# A minibinder against a VOC family protein

The target is a VOC family protein from Bacillota.

Target sequence: MKVKVQYTTIIVKNLDESVKFYREVLGFTEGYHVDLPDGQITIMNSDGGASIELIENKSFNIGMYSVGTDVDNLDEVVGHLKEKGYQTTGPVIPTSVGKMTFVEDPSGNRICLIEHSKEYKAKYM

Starting binder sequence: RKERYPLKIEDPGVIASAMLRAIEEDGRTTLLASLTPKPGEAIDVERAIPVVLREVRKRFPNAELTSAETEAFPHGPVTLFRFRVPR

Structure prediction before any mutation:
């Protein structure tokens, strides 16, 4: 069972201003950007570390939102959680690039557990 | 040219955000609807399709659904509905 921290998600007030801060002040590299109907997302990449997902979306409260993790085998992780007395906060959700679910830590912080498909891993990993 | 419209999806315990984006270029209209669930919730895509289609057709009566799928983002799933508007 392997779990890697891959992202921190932050809801921001103005995406362009935040991207500028992370790029020009903190030296992150601007990566993937997507314009969804309800908001905009930019990934900011660090050198050798986890990335930051910046989201501008008025339906969400500004601030730290979640920690995203890559897992080798989601069913294995979910089973391990159950053995330790924890449960995911919702079902395992199939997606176009694999499957995912969430768990809250003992303090209520949101942890996203993402298993990427074989196709995705071959292309990007 | 981009336009965005709130979608009124009556599922108050599950959905955090519902929005339709229309892009009009060269006489063509491309439609994308997004449903973002509240944390820990999941959207039943098959049950959502008729509801989303009805709401989209209020503005675009001839819209036809071409795909519905849930995409993974680091923060969570987003269910995307793509439509084409026939000429």
């Amino acid at each position: 069972m392997k779990v890697k921290v891959q992202y921190t998600t932050i809801i921001v007030k103005n995406l362009d201003e935040s991207v500028k801060f992370y790029r020009e002040v903190l030296g992150f590299t601007e990566g993937y950007h997507v314009d969804l109907p309800d908001g905009q997302i930019t990934i900011m990449n660090s050198d050798g570390g986890a990335s930051i997902e910046l989201i501008e979306n008025k339906s969400f409260n500004i601030g730290m939102y979640s920690v995203g993790t890559d897992v080798d085998n989601l069913d294995e992780v979910v089973g391990h959680l159950k053995e330790k007395g924890y449960q995911t906060t919702g079902p395992v959700i199939p997606t176009s690039v694999g499957k995912m679910t969430f768990v809250e830590d003992p303090s209520g912080n949101r942890i996203c557990l993402i298993e990427h498909s074989k196709e995705y891993k071959a292309k990007y990993m | 040219r981009k336009e965005r419209y709130p979608l009124k999806i009556e599922d108050p315990g599950v959905i955090a955000s519902a929005m339709l984006r229309a892009i009009e270029e060269d006489g063509r209209t491309t439609l994308l609807a997004s449903l973002t669930p509240k944390p820990g919730e999941a959207i039943d895509v098959e049950r959502a399709i008729p509801v989303v289609l009805r709401e989209v057709r209020k503005r675009f009566p001839n819209a036809e659904l071409t795909s519905a799928e849930t995409e993974a983002f680091p923060h969570g799933p987003v269910t995307l509905f793509r439509f084409r508007v026939p000429r």

All structures and outcomes here are computed predictions, untested by experiment.

## The strands facing target Pro37 and Asp38

The first design, S34N/E41P/A42V, is expected to reduce affinity sharply. In the starting binder, Ser34 on strand 3 rests against target Pro37 and hydrogen-bonds to target Asp38. In the following binder loop, Glu41 grazes target Ile93, and Ala42 lies against target Pro91 and Ile93. The variant cannot be placed reliably on the target, so no single substitution can be blamed. The starting binder remains the incumbent, the best design so far.

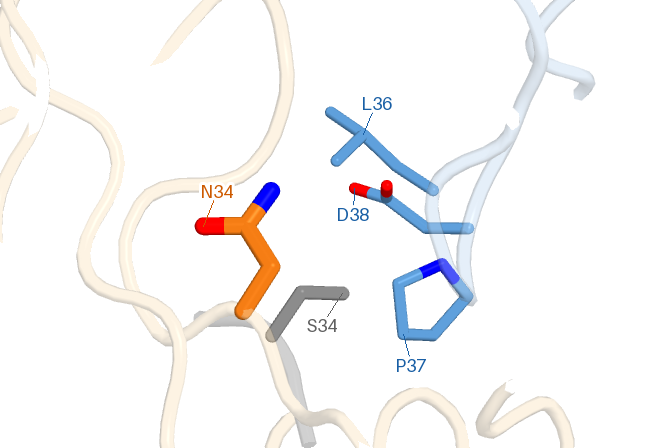
S34N is overlaid on the earlier pose beside target Leu36, Pro37 and Asp38, with the old side chain in gray, the new one in orange and target residues in blue. Dashes in these pictures mark polar contacts in a single prediction; only those that persist from model to model count as bonds in the text.

L20I/T36Y/T70W also brings a large predicted loss. Binder Leu20 only brushes target Pro37, but Thr36 hydrogen-bonds to target Asp38 and touches target Phe60, while Thr70 on strand 4 pairs backbone to backbone with target Ser96. The new aromatic rings may crowd these sites, though the modelled complex is too uncertain to show it.

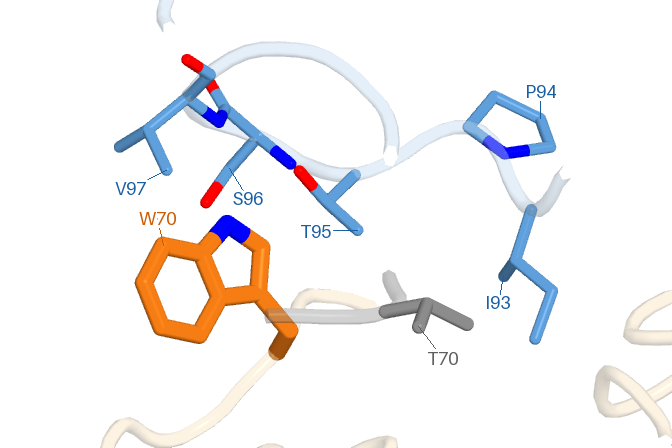
T70W is overlaid on the earlier pose, alongside target Ile93 through Val97.

With T36I/P74F/H75S, predicted affinity falls steeply. Binder Ile36 touches target Asp38 but cannot hydrogen-bond to it. In the binder loop between strands 4 and 5, Pro74 sits against target Tyr7 and Glu53, whereas Phe74 scarcely reaches Glu53. Binder His75 hydrogen-bonds to target Glu53 through both side chain and backbone and nestles among target Thr9, Ile55 and Tyr65; the smaller Ser75 keeps only Tyr65.

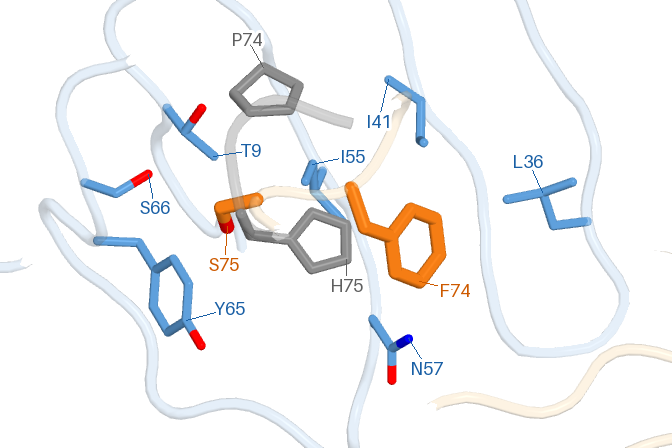
P74F/H75S is shown with the old binder overlaid on the new pose, near target Thr9, Ile41, Ile55 and Tyr65.

T36I alone is enough for a large predicted loss. Replacing threonine's hydroxyl with an ethyl group removes the hydrogen bond to target Asp38, and contact with target Phe60 disappears too. Binder Ser17 also stops packing against Asp38. A bulkier, nonpolar group is probably a poor neighbour for this carboxylate.

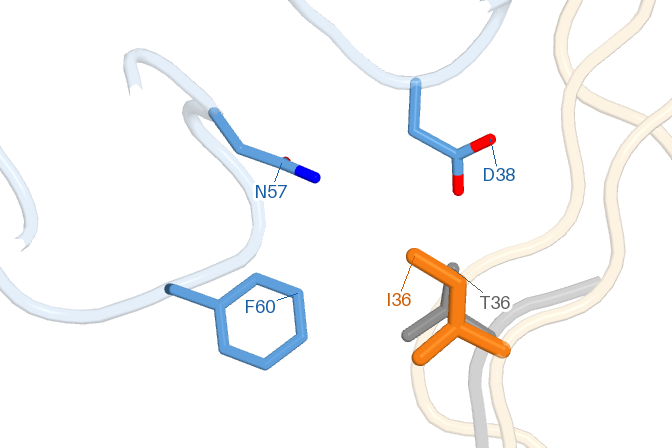
T36I is shown with target Asp38, Asn57 and Phe60.

R4I, on strand 1, is expected to reduce affinity greatly. Binder Arg4 forms a salt bridge with target Asp35 and hydrogen-bonds to the backbone of target Leu36 and Pro37, while Ile4 merely leans on Pro37. The salt bridge from binder Lys2 to target Asp35 also goes, as does the bond from binder Ser34 to target Asp38. Arginine's long, charged side chain seems to hold this stretch in register.

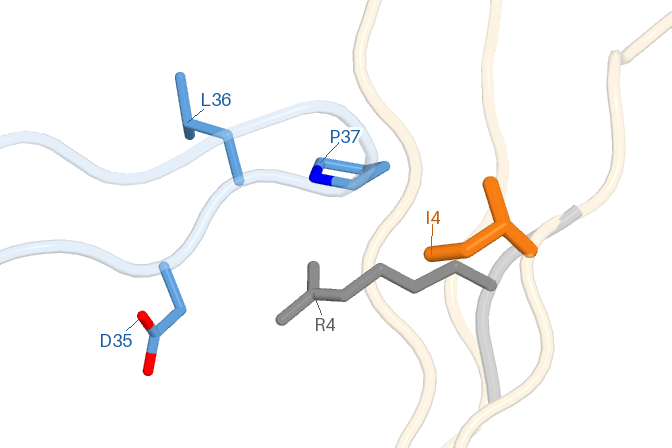
R4I appears beside target Asp35, Leu36 and Pro37.

A large predicted loss follows from S34M. Binder Met34 spreads over target Leu36, Pro37 and Asp38 but gives up serine's hydrogen bond. Although new contacts form elsewhere, binder Arg4 loses its salt bridge to target Asp35, and binder Ser17 its hydrogen bond to target Asp38. The added bulk apparently buys packing at the expense of polar pairing.

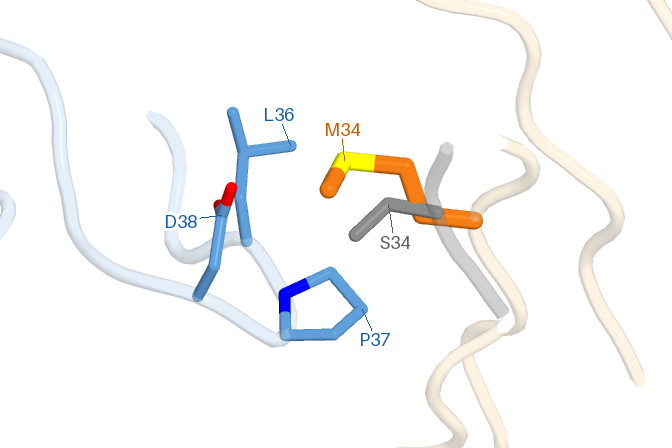
S34M is shown against target Leu36, Pro37 and Asp38.

## The binder's turn into strand 5

P77K is expected to reduce affinity severely. Binder Pro77 lies on a hydrophobic patch formed by target Ile93, Met100 and Phe102. No dependable arrangement emerges for the lysine variant, but burying a charge there would plausibly be costly, as would losing proline's rigidity.

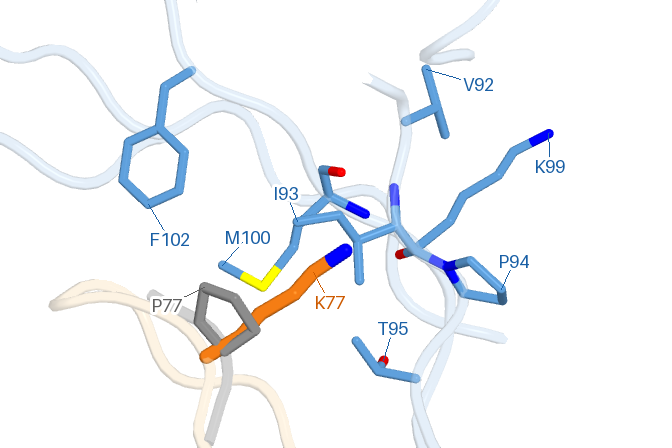
P77K is overlaid on the earlier pose, near target Ile93, Met100 and Phe102.

On its own, P74F gives a predicted loss. Binder Phe74 keeps proline's partners, target Tyr7 and Glu53, reaches target Ile43 and Ile114, and adds a backbone hydrogen bond to Glu53. Its neighbour His75, however, trades packing against target Glu53 for target Ile41. Proline may be worth more for shaping the loop than phenylalanine is for its extra surface.

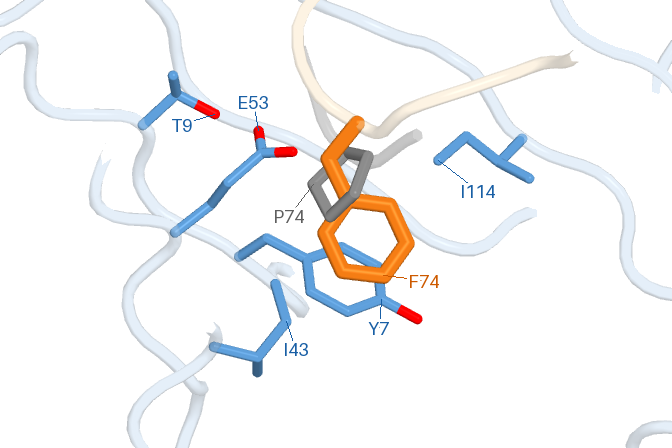
P74F is shown among target Tyr7, Thr9, Ile43, Glu53 and Ile114.

## Around target Phe60 and Arg110

A16L, on strand 2, is expected to enhance affinity. Binder Ala16 hardly reaches target Ser59 and Phe60, whereas Leu16 settles against both. The longer aliphatic side chain probably helps by covering part of the aromatic ring. This design becomes the incumbent.

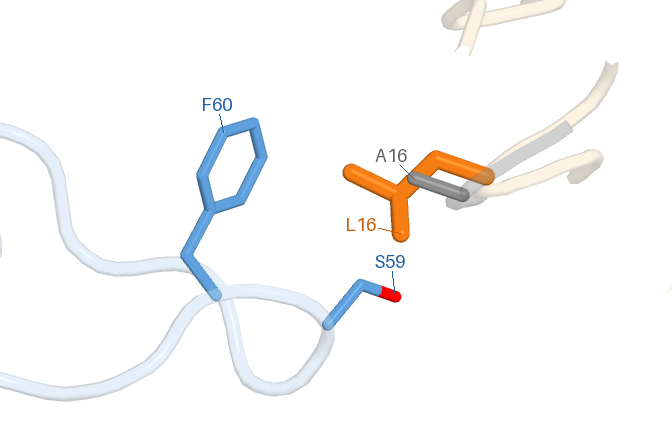
A16L appears next to target Ser59 and Phe60.

Made from that incumbent, L16S produces a predicted loss. Binder Ser16 leaves target Phe60 and only skims target Ser59, and binder Thr36 loses touch with Phe60 as well. The result fits a preference for nonpolar bulk, and Leu16 stays.

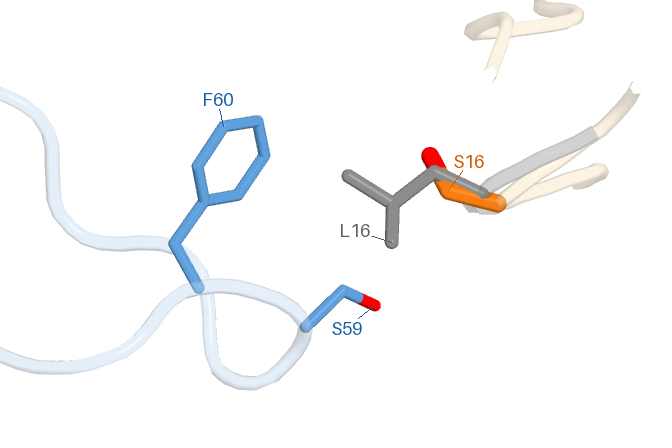
L16S appears next to target Ser59 and Phe60.

G40N leaves predicted affinity essentially unchanged. Binder Gly40, in a loop, makes only glancing contacts, while Asn40 hydrogen-bonds to target Thr89 and Arg110. That arginine also gains a bond to the backbone of binder His75 but loses contact with binder Pro39. The new bonds may do little more than replace bonds to water, and the incumbent keeps glycine.

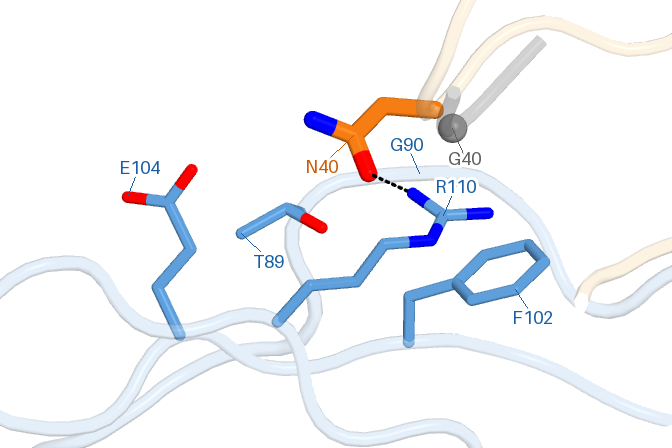
G40N is shown with target Thr89, Gly90, Phe102, Glu104 and Arg110.

## The sheet over target Asp35 to Asp38, and the binder helix

For S34L, the predicted loss is large. The incumbent's Ser34 sits against target Pro37, and the leucine variant finds no convincing placement. Taken with the methionine result, this suggests that there is little room for a large side chain here.

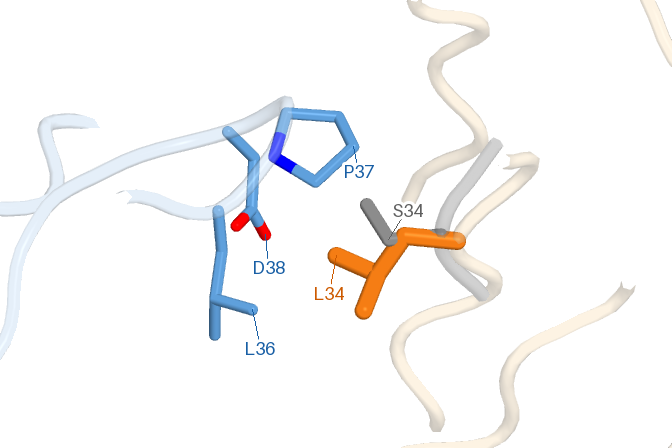
S34L is overlaid on the earlier pose beside target Leu36, Pro37 and Asp38.

R21M, on strand 2, yields a predicted gain. In the incumbent, Arg21 forms a salt bridge with target Asp35, hydrogen-bonds to its backbone and touches target Pro37. Binder Met21 instead lies along target Asp35, Leu36 and Pro37. With binder Lys2 and Arg4 available to pair with the aspartate, flexible nonpolar packing may be more useful than another positive charge. The incumbent now carries A16L/R21M.

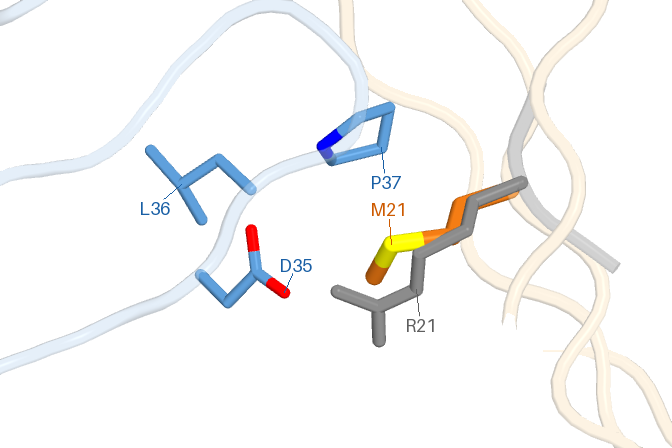
R21M is shown along target Asp35, Leu36 and Pro37.

L53E is predicted to be about neutral for affinity. Neither leucine nor glutamate at this position in the binder's helix makes lasting contact with the target, and the incumbent is unchanged.

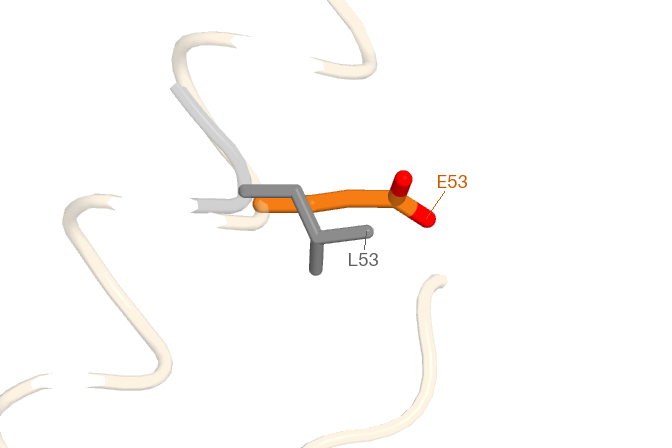
L53E is shown with no target residue close enough to draw.

The design G13D/M19G/L53E is expected to enhance affinity. Binder positions 13, in a loop, and 53 have no persistent target contact before or after. On strand 2, Met19 presses against target Pro37 and Asp38, which Gly19 only brushes. Binder Arg4 gains packing with target Pro37 and a hydrogen bond to the backbone of target Gly39, and binder Ser17 gains one to target Asn57.

Removing methionine may let the target loop settle differently, but neither M19G nor G13D is tested alone, so the credit cannot be assigned. Among the contacts lost is the bond from binder Thr36 to target Asp38, which suggests that T36I suffers from more than a missing hydrogen bond. All three substitutions pass into the incumbent.

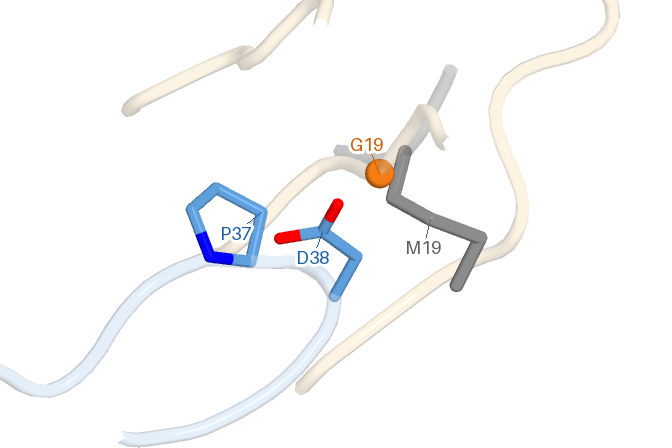
M19G appears beside target Pro37 and Asp38.

## Around target Glu53 and Phe60

G19E/S34A/H75D carries a large predicted loss. The incumbent's Ser34 hydrogen-bonds to target Asp38, which alanine's side chain cannot do. Its His75 bonds to target Glu53 and now also touches target Phe60. Binder Glu19 and Asp75 would put negative charges near target Asp38 and Glu53, respectively. Repulsion is plausible, but the variant has no trustworthy pose and its substitutions cannot be separated.

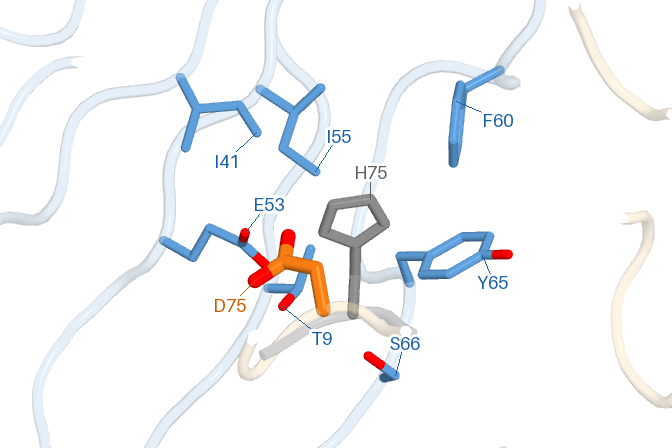
H75D is overlaid on the earlier pose among target Thr9, Glu53, Ile55, Phe60 and Tyr65.

The reversion L16A is expected to reduce affinity. Binder Ala16 still touches target Phe60, as Leu16 does, and binder Ser17 joins it there. However, binder His75 loses Phe60, and binder Pro39 loses target Phe102. The contacts at position 16 alone do not explain the loss, though leucine presumably covers more of the ring. Leu16 is retained.

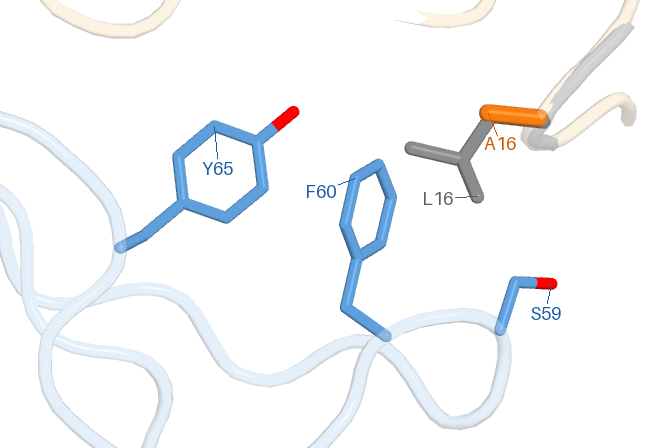
L16A is shown with target Ser59, Phe60 and Tyr65.

## The interface as a whole

The best design carries G13D/A16L/M19G/R21M/L53E. It shows a large predicted gain over the starting binder, and its interface is modelled with confidence.

Final binder sequence: RKERYPLKIEDPDVILSAGLMAIEEDGRTTLLASLTPKPGEAIDVERAIPVVEREVRKRFPNAELTSAETEAFPHGPVTLFRFRVPR

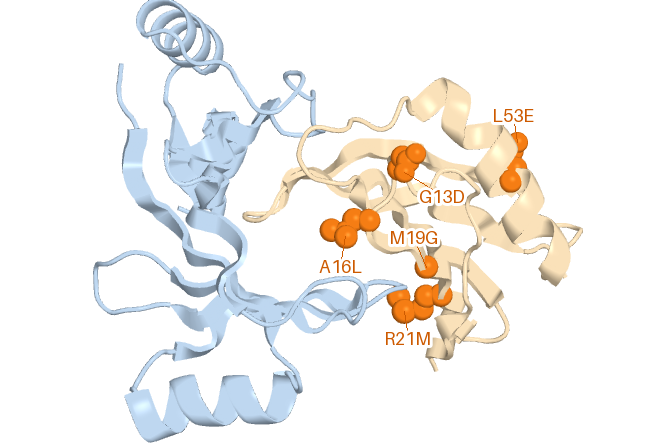
The final complex shows the target in pale blue and the binder in pale orange, with side chains that differ from the start as orange spheres.

The predictions favor a binder that meets target Asp35 to Gly39 with both polar pairing and close packing. Binder Lys2 and Arg4 supply positive charge for target Asp35, and the arginine also bonds to the target backbone. Small hydroxyl side chains at binder positions 17 and 34 pair with target Asp38, while nonpolar Met21 and Leu32 cover target Pro37. Glycine at binder position 19 is supported only in combination.

Elsewhere, the predictions favor leucine at binder position 16 against target Phe60, Pro74 and His75 at target Glu53, and Pro77 on target Ile93, Met100 and Phe102. Binder Phe73, never varied, adds hydrophobic contact with target Val34, Leu36 and Ile41, and the backbone of binder Thr70 pairs with target Ser96.

The changes predicted to be best avoided in the binder are the loss of Arg4, a small residue at 16, bulky nonpolar groups at 34, 36 or 74, and lysine at 77. Acids facing target Asp38 or Glu53 are suspect too, on weaker evidence. Added contacts do not reliably raise predicted affinity, especially when they disturb existing ones.